# Reshaping a nanobody against ribonuclease P protein

A tyrosine on a surface loop sits at the centre of this binding site, offering both an aromatic ring and an exposed stretch of backbone. It belongs to the target, the ribonuclease P protein component from Candidatus Berkelbacteria. All structures here, and all verdicts on whether a mutation strengthens or weakens binding, are computed rather than measured.

Target sequence: MLKKSQSLKGKRNFSCVLKSSRPAYFQVLKIWSCPSPSLKTQLKTQFGIMVSKKVSGKAVVRNRLKRQLKAVLHQALKKEGRNLNAKKVVLSFYQTPDLEKSFEIINKDIEQWLKKLS

Starting nanobody: QVQLQESGGGLVQPGGSLRLSCAASGRTSSNYFMGWFRQAPGKGREFVASILWSVDITDYTDSVKGRFTISRDNAKNTMYLQMNNLKPEDTATYYCARAEPGVNHIRDSDFDHWGQGTQVTVSS

In silico complex, binder last:
């Protein structure tokens, strides 16, 4: 799972990222990022995850998708190490994935996102 | 190989309307961006509008919002740009373009397939 120091918290922080950048659209995810003003010596990227009721009205489905995205993201960051520049990143679903294949679809989107960062 | 063909350009007076079409042929993924870019003489190619094919998510450059409408017809594999209230500064060669998802949909360098262009001239 993502560390607490890597989790973007609070509605105000989400709004800041969403207002300051345009999303990139992948198969099912849209991803915003913006540079984080560095006042610290550590270069850690912070992540926020949203799953709207438009994706599913059922909370159990939304929480499952959120957990899957967190897991995929954690594994991808582990492989990459800490080669991401300090950023604030928000990830959201813009359409509902096929729930039987959701983990695979999310993983493909995250892999594509990380390829674009290299 | 995807091939794109624009049509519908022409000469029009200020305040007039044109509808551009972009027919796509060839096999493509089910989810991709289609976009319109334009280039005036002596200037770089600039973003006009885009549509994410699978879900009809659209975006527009500020100078055309409220005047231009991008749309698609899935059955005909064709994208459209309805241009209303045309102004002389809209004069340009208009290009349709396609990109895989996960790109900056407003940056021309991220689009991998381009049409030949169609001329739009707005002159009094």
């Amino acid at each position: 799972m993502l560390k607490k120091s890597q989790s973007l918290k609070g509605k105000r922080n989400f709004s800041c990222v969403l207002k300051s950048s345009r999303p990139a659209y992948f198969q099912v995810l849209k991803i915003w990022s913006c540079p984080s003003p560095s006042l610290k010596t550590q270069l850690k990227t912070q992540f926020g995850i949203m799953v709207s009721k438009k994706v599913s009205g059922k909370a159990v489905v939304r929480n499952r998708l959120k957990r899957q995205l967190k897991a995929v993201l954690h594994q991808a960051l582990k492989k990459e190490g800490r080669n991401l520049n300090a950023k604030k990143v928000v990830l959201s679903f813009y359409q509902t994935p096929d729930l039987e294949k959701s983990f695979e679809i999310i993983n493909k989107d995250i892999e594509q996102w990380l390829k674009k960062l290299s | 190989q995807v091939q794109l063909q624009e049509s519908g350009g022409g000469l029009v007076q200020p305040g007039g309307s044109l509808r551009l079409s972009c027919a796509a042929s060839g096999r493509t993924s089910s989810n991709y961006f289609m976009g319109w870019f334009r280039q005036a003489p002596g200037k770089g190619r600039e973003f006009v509008a885009s549509i994410l094919w699978s879900v009809d998510i659209t975006d527009y450059t500020d100078s055309v919002k409220g005047r231009f409408t991008i749309s698609r017809d899935n059955a005909k594999n064709t994208m459209y740009l309805q241009m209303n209230n045309l102004k002389p500064e809209d004069t340009a060669t208009y290009y349709c373009a396609r990109a895989e998802p996960g790109v900056n949909h407003i940056r021309d360098s991220d689009f991998d397939h381009w049409g030949q262009g169609t001329q739009v001239t707005v002159s009094s």

Numbering is sequential along each chain and follows no antibody scheme. All mutations are in the nanobody.

In the starting model, all three binding loops reach the target. In CDR1, N31 hydrogen-bonds to target Y94 and F33 rests against target Y25. In CDR2, L52 and I57 touch both tyrosines, V55 lies against target Y94 and Q95, and D59 forms a salt bridge with target R22. In CDR3, P101 meets target F26, I106 meets target R22, and G102 makes a backbone-to-backbone hydrogen bond with target Y25.

Each mutant is built from, and compared with, the best design so far, called the parent sequence.

## N31→R, S54→N, D59→N and H105→Y

The mutant carrying N31→R, S54→N, D59→N and H105→Y is predicted to bind more weakly. It has no reliable bound structure, so any explanation rests on the old contacts. S54 and H105 only graze the target, whereas N31 bonds to target Y94 and D59 pairs with target R22. Neutral asparagine cannot maintain that salt bridge, which is one plausible cost.

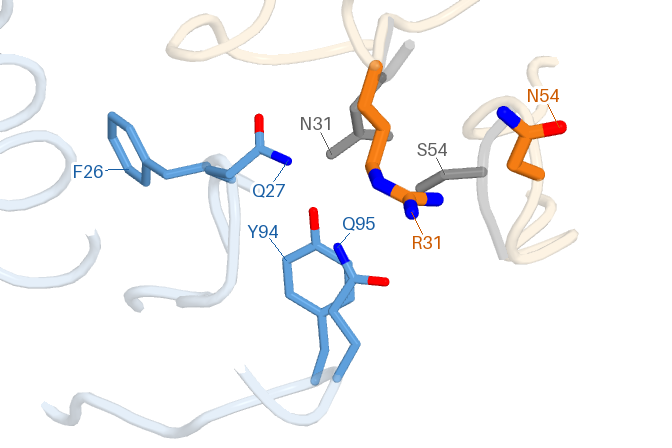
N31→R and S54→N are overlaid on the parent's pose near target F26, Q27, Y94 and Q95, with old side chains gray, new ones orange and target residues blue. Only one of the repeated predictions is pictured each time, with dashes for its possible hydrogen bonds; the text counts only contacts that most of the models share.

## L52→M, D59→H, P101→S and G102→Y

Weaker binding is predicted for L52→M, D59→H, P101→S and G102→Y, and the nanobody's placement is uncertain. The mutations remove the negative charge facing target R22 and alter the packing against target Y25, F26 and Y94. They also put a large ring where glycine brings the backbone close to target Y25. Any of these could contribute.

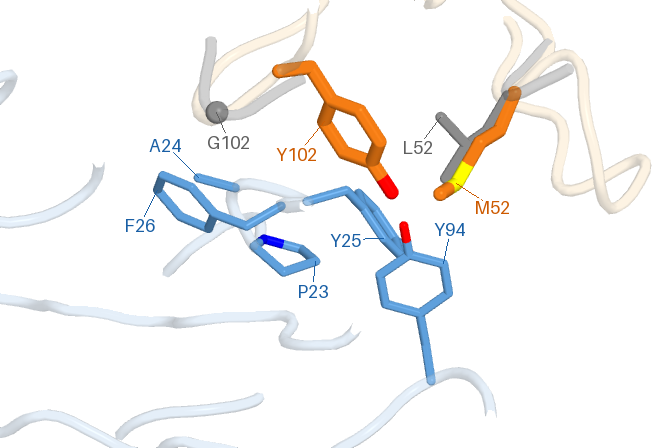
G102→Y and L52→M are overlaid on the parent's pose beside target Y25, F26 and Y94.

## L52→F, P101→T and G102→L

With L52→F, P101→T and G102→L, the nanobody is expected to bind more weakly. No dependable complex emerges even though D59 is intact. Phenylalanine may be too bulky for leucine's place against target Y25 and Y94, or a side chain at 102 may disturb the backbone pairing. Threonine also replaces the rigid proline beside target F26.

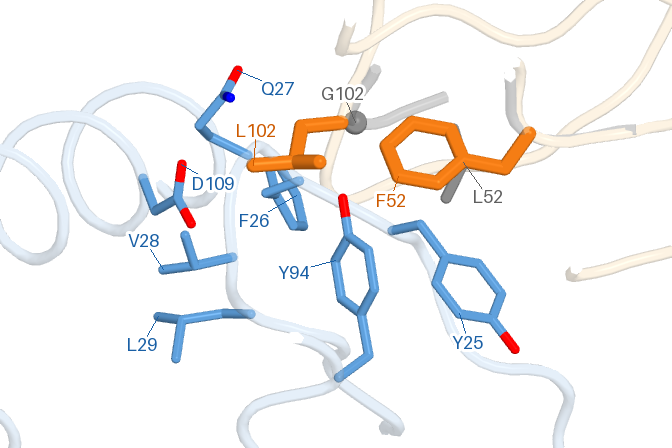
G102→L and L52→F are superimposed on the parent's pose near target Y25, F26 and Y94.

## D56→G, V103→T, N104→T and H105→G

The mutant carrying D56→G, V103→T, N104→T and H105→G is predicted to bind more tightly and becomes the parent sequence. In CDR3, V103 only brushes target A24 and K116, but T103 forms a backbone-to-backbone hydrogen bond with target Y25. T104 settles against target R22, where N104 has no lasting contact. Neither new glycine engages the target steadily.

Because the new bond uses the main chain, the gain may come from a better loop shape, although no single mutation can take the credit.

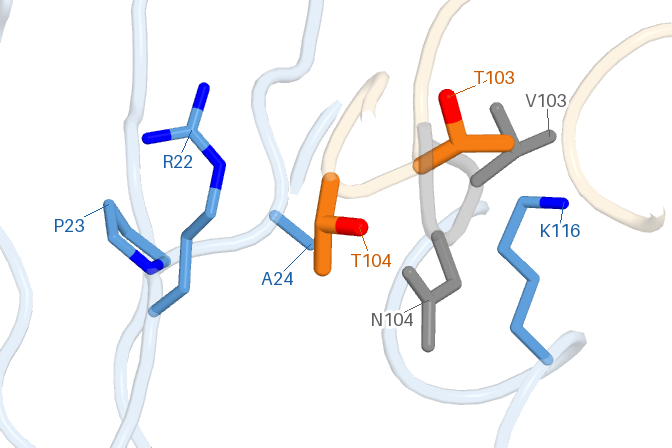
V103→T and N104→T are shown with target R22, P23, A24 and K116.

## P101→V and D108→E

Tighter binding is predicted for P101→V with D108→E, and both are carried forward. In this parent, P101 only skims target Y25, F26 and K116. V101 presses against target F26 and adds a backbone hydrogen bond to target Q112, though N31 loses a bond to the backbone of target F26.

Valine offers a compact hydrophobic surface and, unlike proline, a backbone NH. It is the likelier contributor, since residue 108 has no stable contact before or after, but the two are not tested separately.

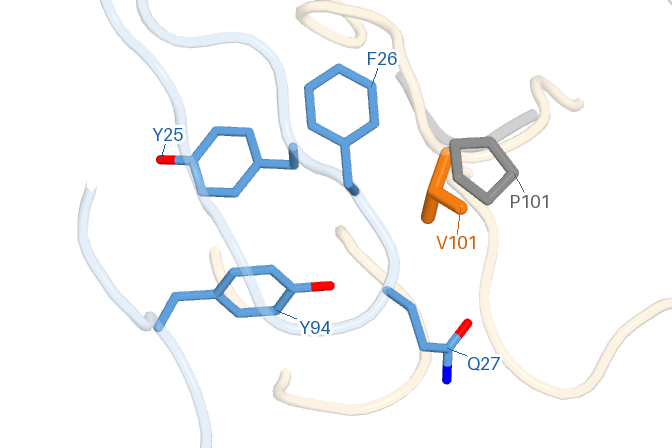
P101→V is shown beside target Y25, F26, Q27 and Y94.

## L52→W, S54→D, V55→F and G102→P

Together, L52→W, S54→D, V55→F and G102→P give a mutant predicted to bind much more weakly, with no trustworthy pose. Proline restricts the backbone and lacks an amide hydrogen, which could break the pairing of residue 102 with target Y25. In CDR2, large rings replace the aliphatic side chains on target Y94 and may crowd it.

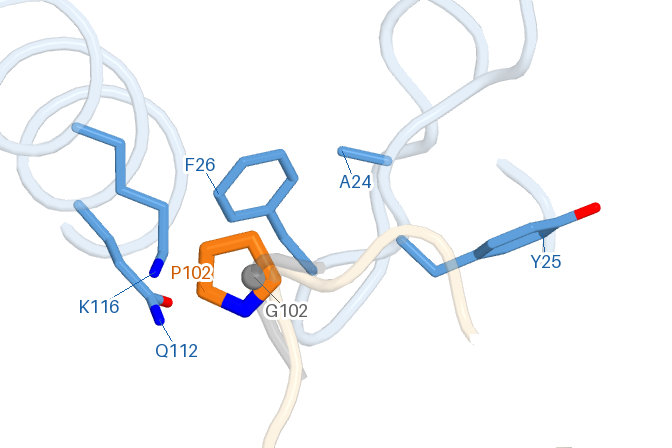
G102→P is overlaid on the parent's pose near target Y25, F26, Q112 and K116.

## S54→I, V55→T and T104→I

With S54→I, V55→T and T104→I, the nanobody is predicted to bind more weakly. Several contacts look better: I104 sits against target R22 and A24, which threonine only grazes in this parent, and N31 and V101 both reach target Q27. T55 keeps valine's contacts.

However, I54 gives up serine's light touch on target Q95, and L52 comes away from target Y94. Those losses may outweigh the gains, but the contacts do not settle it.

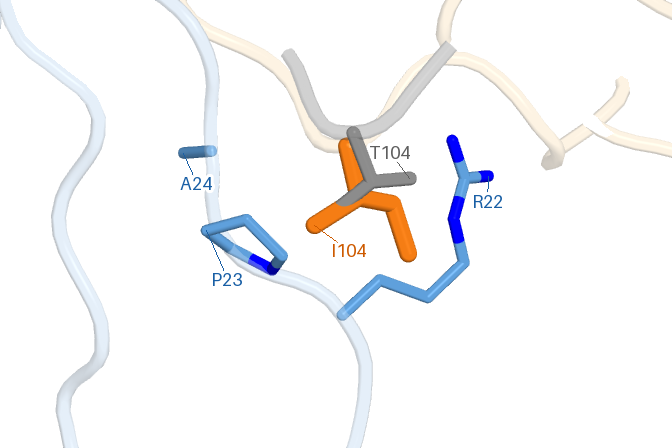
T104→I is shown with target R22, P23 and A24.

## V101→F and T103→V

The pair V101→F and T103→V is predicted to make the nanobody bind far more weakly. F101 still lies against target F26, but the backbone bond to target Q112 disappears, perhaps because the larger ring displaces the loop. V103 keeps the backbone bond with target Y25, so that bond does not strictly require threonine.

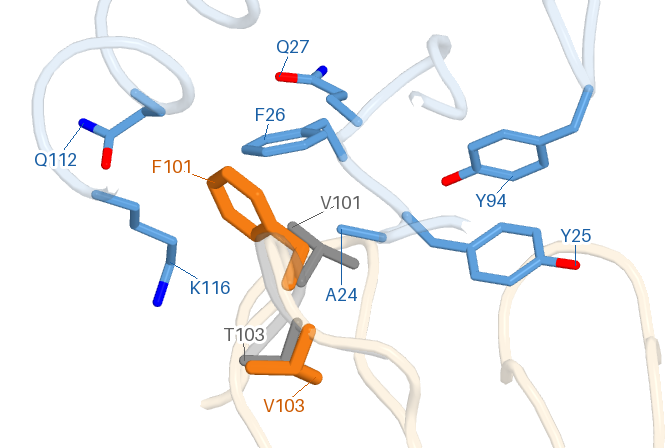
V101→F and T103→V appear beside target Y25, F26, Q112 and K116.

## V55→E, I57→A, V101→M and G102→Y

Much weaker binding is computed for V55→E, I57→A, V101→M and G102→Y, and the complex cannot be modelled with confidence. Alanine removes most of the side chain covering target Y25 and Y94, while glutamate puts a charge into a packing position. Both CDR3 mutations add bulk near target Y25 and F26, so two loops may be compromised at once.

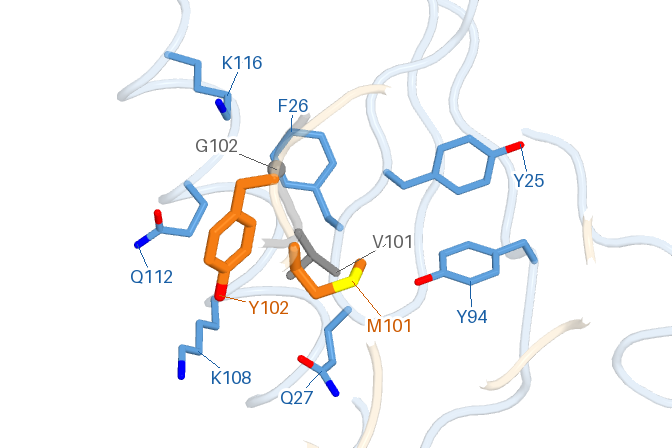
G102→Y and V101→M are shown with target Y25, F26, Q112 and K116.

## Y32→F, V55→A and I106→N

With Y32→F, V55→A and I106→N, the nanobody is predicted to bind more tightly, giving a new parent sequence. A55 stays against target Y94 but leaves target Q95, which now hydrogen-bonds to the nanobody's S54. The smaller side chain may let serine approach the glutamine.

N106 retains only a trace of isoleucine's contact with target R22, and residue 32 has no steady contact in either form. Their shares of the gain are unknown.

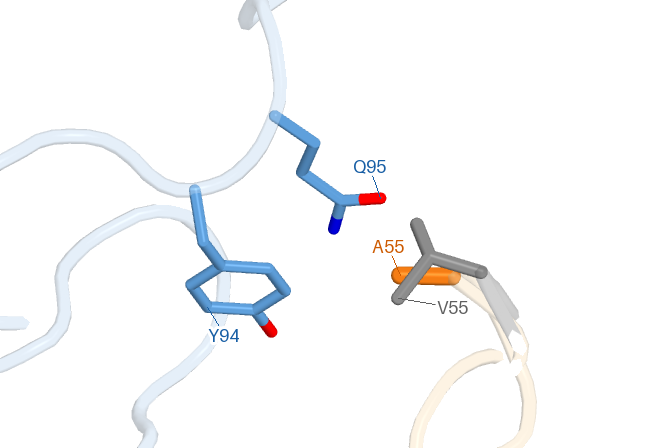
V55→A is shown next to target Y94 and Q95.

## S30→T and G102→Q

The mutant carrying S30→T and G102→Q is expected to bind more weakly. Q102 preserves the backbone bond with target Y25, touches target F26, and both packs against and hydrogen-bonds to target Q112 and K116. Meanwhile, V101 loses its backbone bond to target Q112, and T30 drops a faint contact with target Q27.

A larger interface need not be a better one. Immobilizing a flexible glutamine and stripping away its water may cost more than its contacts return.

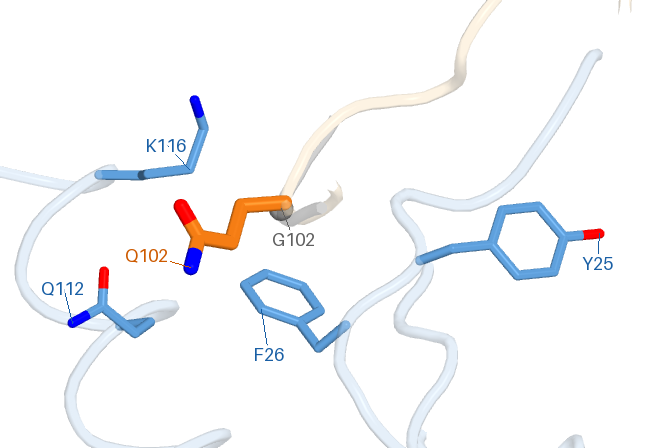
G102→Q appears among target Y25, F26, Q112 and K116.

## S50→K and G102→S

Predicted binding is far weaker with S50→K and G102→S, and no convincing pose is found. S50 lies just within reach of target R22, so a long, positive lysine there could repel the arginine or compete for the nanobody's D59. Serine adds a side chain at the backbone pairing with target Y25, another possible cost.

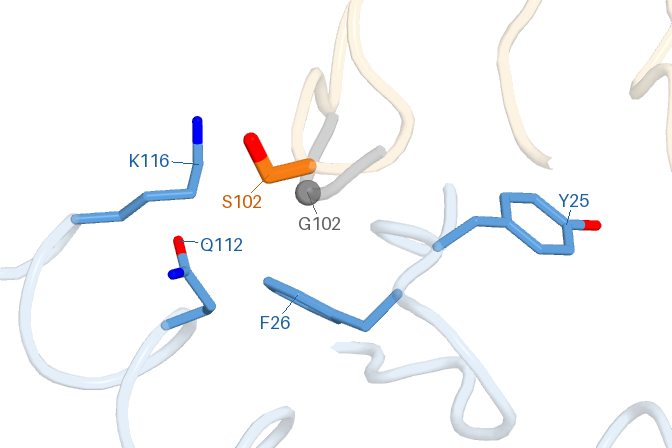
G102→S is shown with target Y25, F26, Q112 and K116.

## S30→K, S54→N and G102→S

The combination of S30→K, S54→N and G102→S is predicted to bind more weakly. N54 loses serine's hydrogen bond to target Q95, and K30 makes no lasting contact. S102 keeps the bond with target Y25 and touches target F26, but V101 loses its bond to target Q112, just as it does beside Q102.

That repetition suggests that even a small side chain at 102 disturbs its neighbour. Since S102 permits a defined pose here, S50→K is the likelier cause of the previous mutant's larger drop.

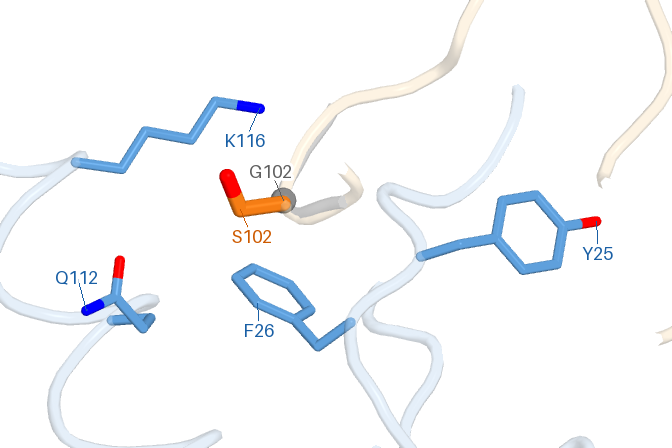
G102→S is drawn beside target Y25, F26, Q112 and K116.

## F33→Y, D59→P, G102→L and T103→S

With F33→Y, D59→P, G102→L and T103→S, the nanobody is predicted to bind much more weakly and cannot be placed reliably. F33, G102 and T103 all engage target Y25 in the parent, so contacts with both its ring and its backbone are at risk. Proline at 59 also removes the charge that pairs with target R22 and may distort the nanobody's strand.

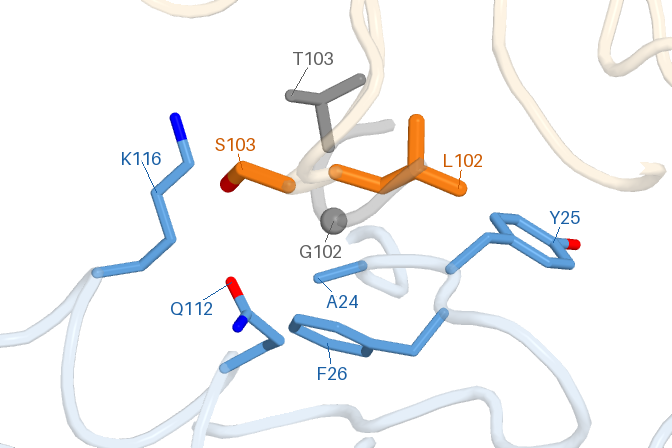
G102→L and T103→S are shown near target A24, Y25, F26 and Q112.

## F33→D, S50→V, S54→R and D59→E

A large loss of binding is predicted for F33→D, S50→V, S54→R and D59→E, again without a credible complex. Aspartate puts a charge where phenylalanine meets target Y25, and arginine is probably too long to reproduce serine's bond to target Q95. D59→E keeps the charge facing target R22, but its own effect cannot be separated from the rest.

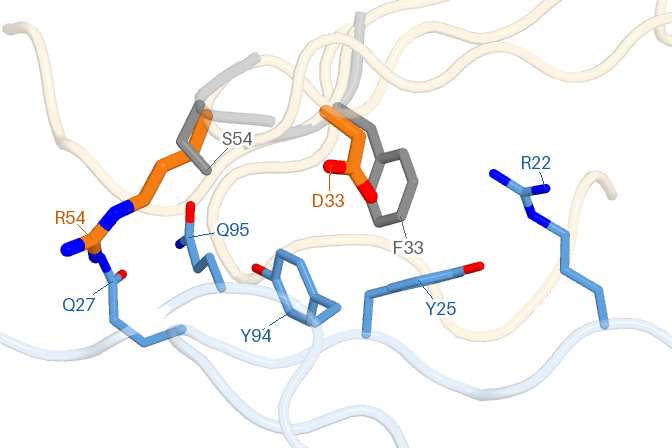
S54→R and F33→D are overlaid on the parent's pose near target R22, Y25, Y94 and Q95.

## I57→V and V101→N

The mutant carrying I57→V and V101→N is predicted to bind far more weakly. One carbon shorter, V57 still reaches target Y25 but no longer target Y94, and S54 loses its bond to target Q95. N101 keeps valine's contacts and adds a hydrogen bond to target Q112. The visible losses lie in CDR2, although holding a polar amide against target F26 may carry its own penalty.

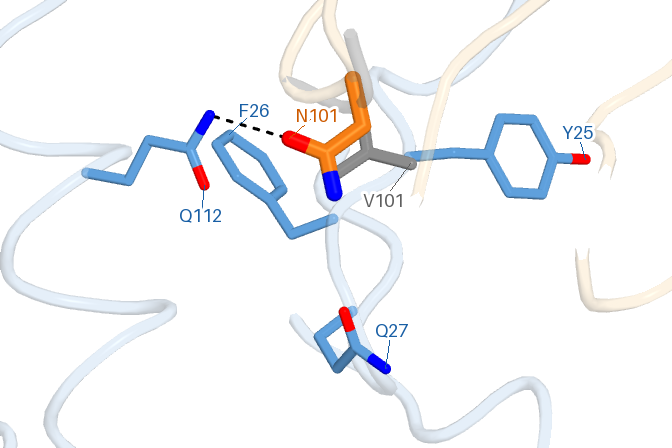
V101→N is shown with target Y25, F26, Q27 and Q112.

## N31→T and I57→Y

Together, N31→T and I57→Y are expected to make the nanobody bind much more weakly. In the parent, N31 hydrogen-bonds to target Y94 and the backbone of target Q27, and the shorter threonine does neither.

Y57 still meets both target tyrosines, yet S54 and V101 lose their bonds to target Q95 and Q112, and D59 no longer packs against target R22. Such scattered losses suggest that the whole nanobody shifts.

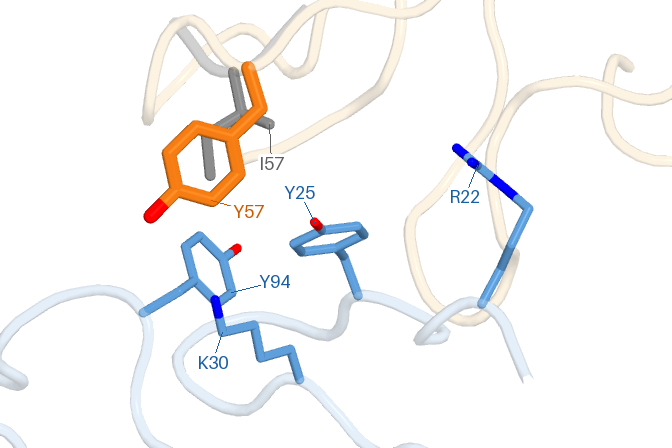
I57→Y appears with target R22, Y25, K30 and Y94.

## The resulting design

The best design carries Y32→F, V55→A, D56→G, P101→V, V103→T, N104→T, H105→G, I106→N and D108→E. It is predicted to bind far more tightly than the starting nanobody, and its interface is modelled with confidence.

Final sequence: QVQLQESGGGLVQPGGSLRLSCAASGRTSSNFFMGWFRQAPGKGREFVASILWSAGITDYTDSVKGRFTISRDNAKNTMYLQMNNLKPEDTATYYCARAEVGTTGNRESDFDHWGQGTQVTVSS

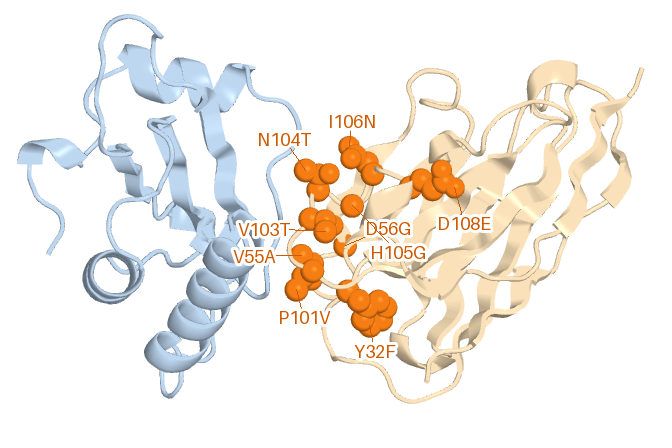
The final complex shows the target in pale blue and the nanobody in pale orange, with side chains that differ from the start as orange spheres.

## What this target wants from a binder

The predictions favor a CDR3 that pairs its backbone with target Y25 through G102 and T103. Beside them, compact, hydrophobic V101 covers target F26 and makes a backbone bond to target Q112. Nonpolar side chains suit the target's tyrosines: F33 on Y25, L52 and I57 on both Y25 and Y94, and small A55 on Y94.

Around this core, the models prefer short polar partners: N31 for target Q27 and Y94, S54 for target Q95, and acidic D59 together with T104 for target R22.

Because the mutations come in groups, advice on any single position is an inference. The most consistent prediction is to keep glycine at 102, since every mutant replacing it fares worse. The predictions also disfavor larger residues at 52 and 101, resizing I57, replacing N31 or S54, removing the charge at 59, and introducing charge at 33 or 50. Extra contacts are not expected to help when they displace the existing backbone bonds or tyrosine packing.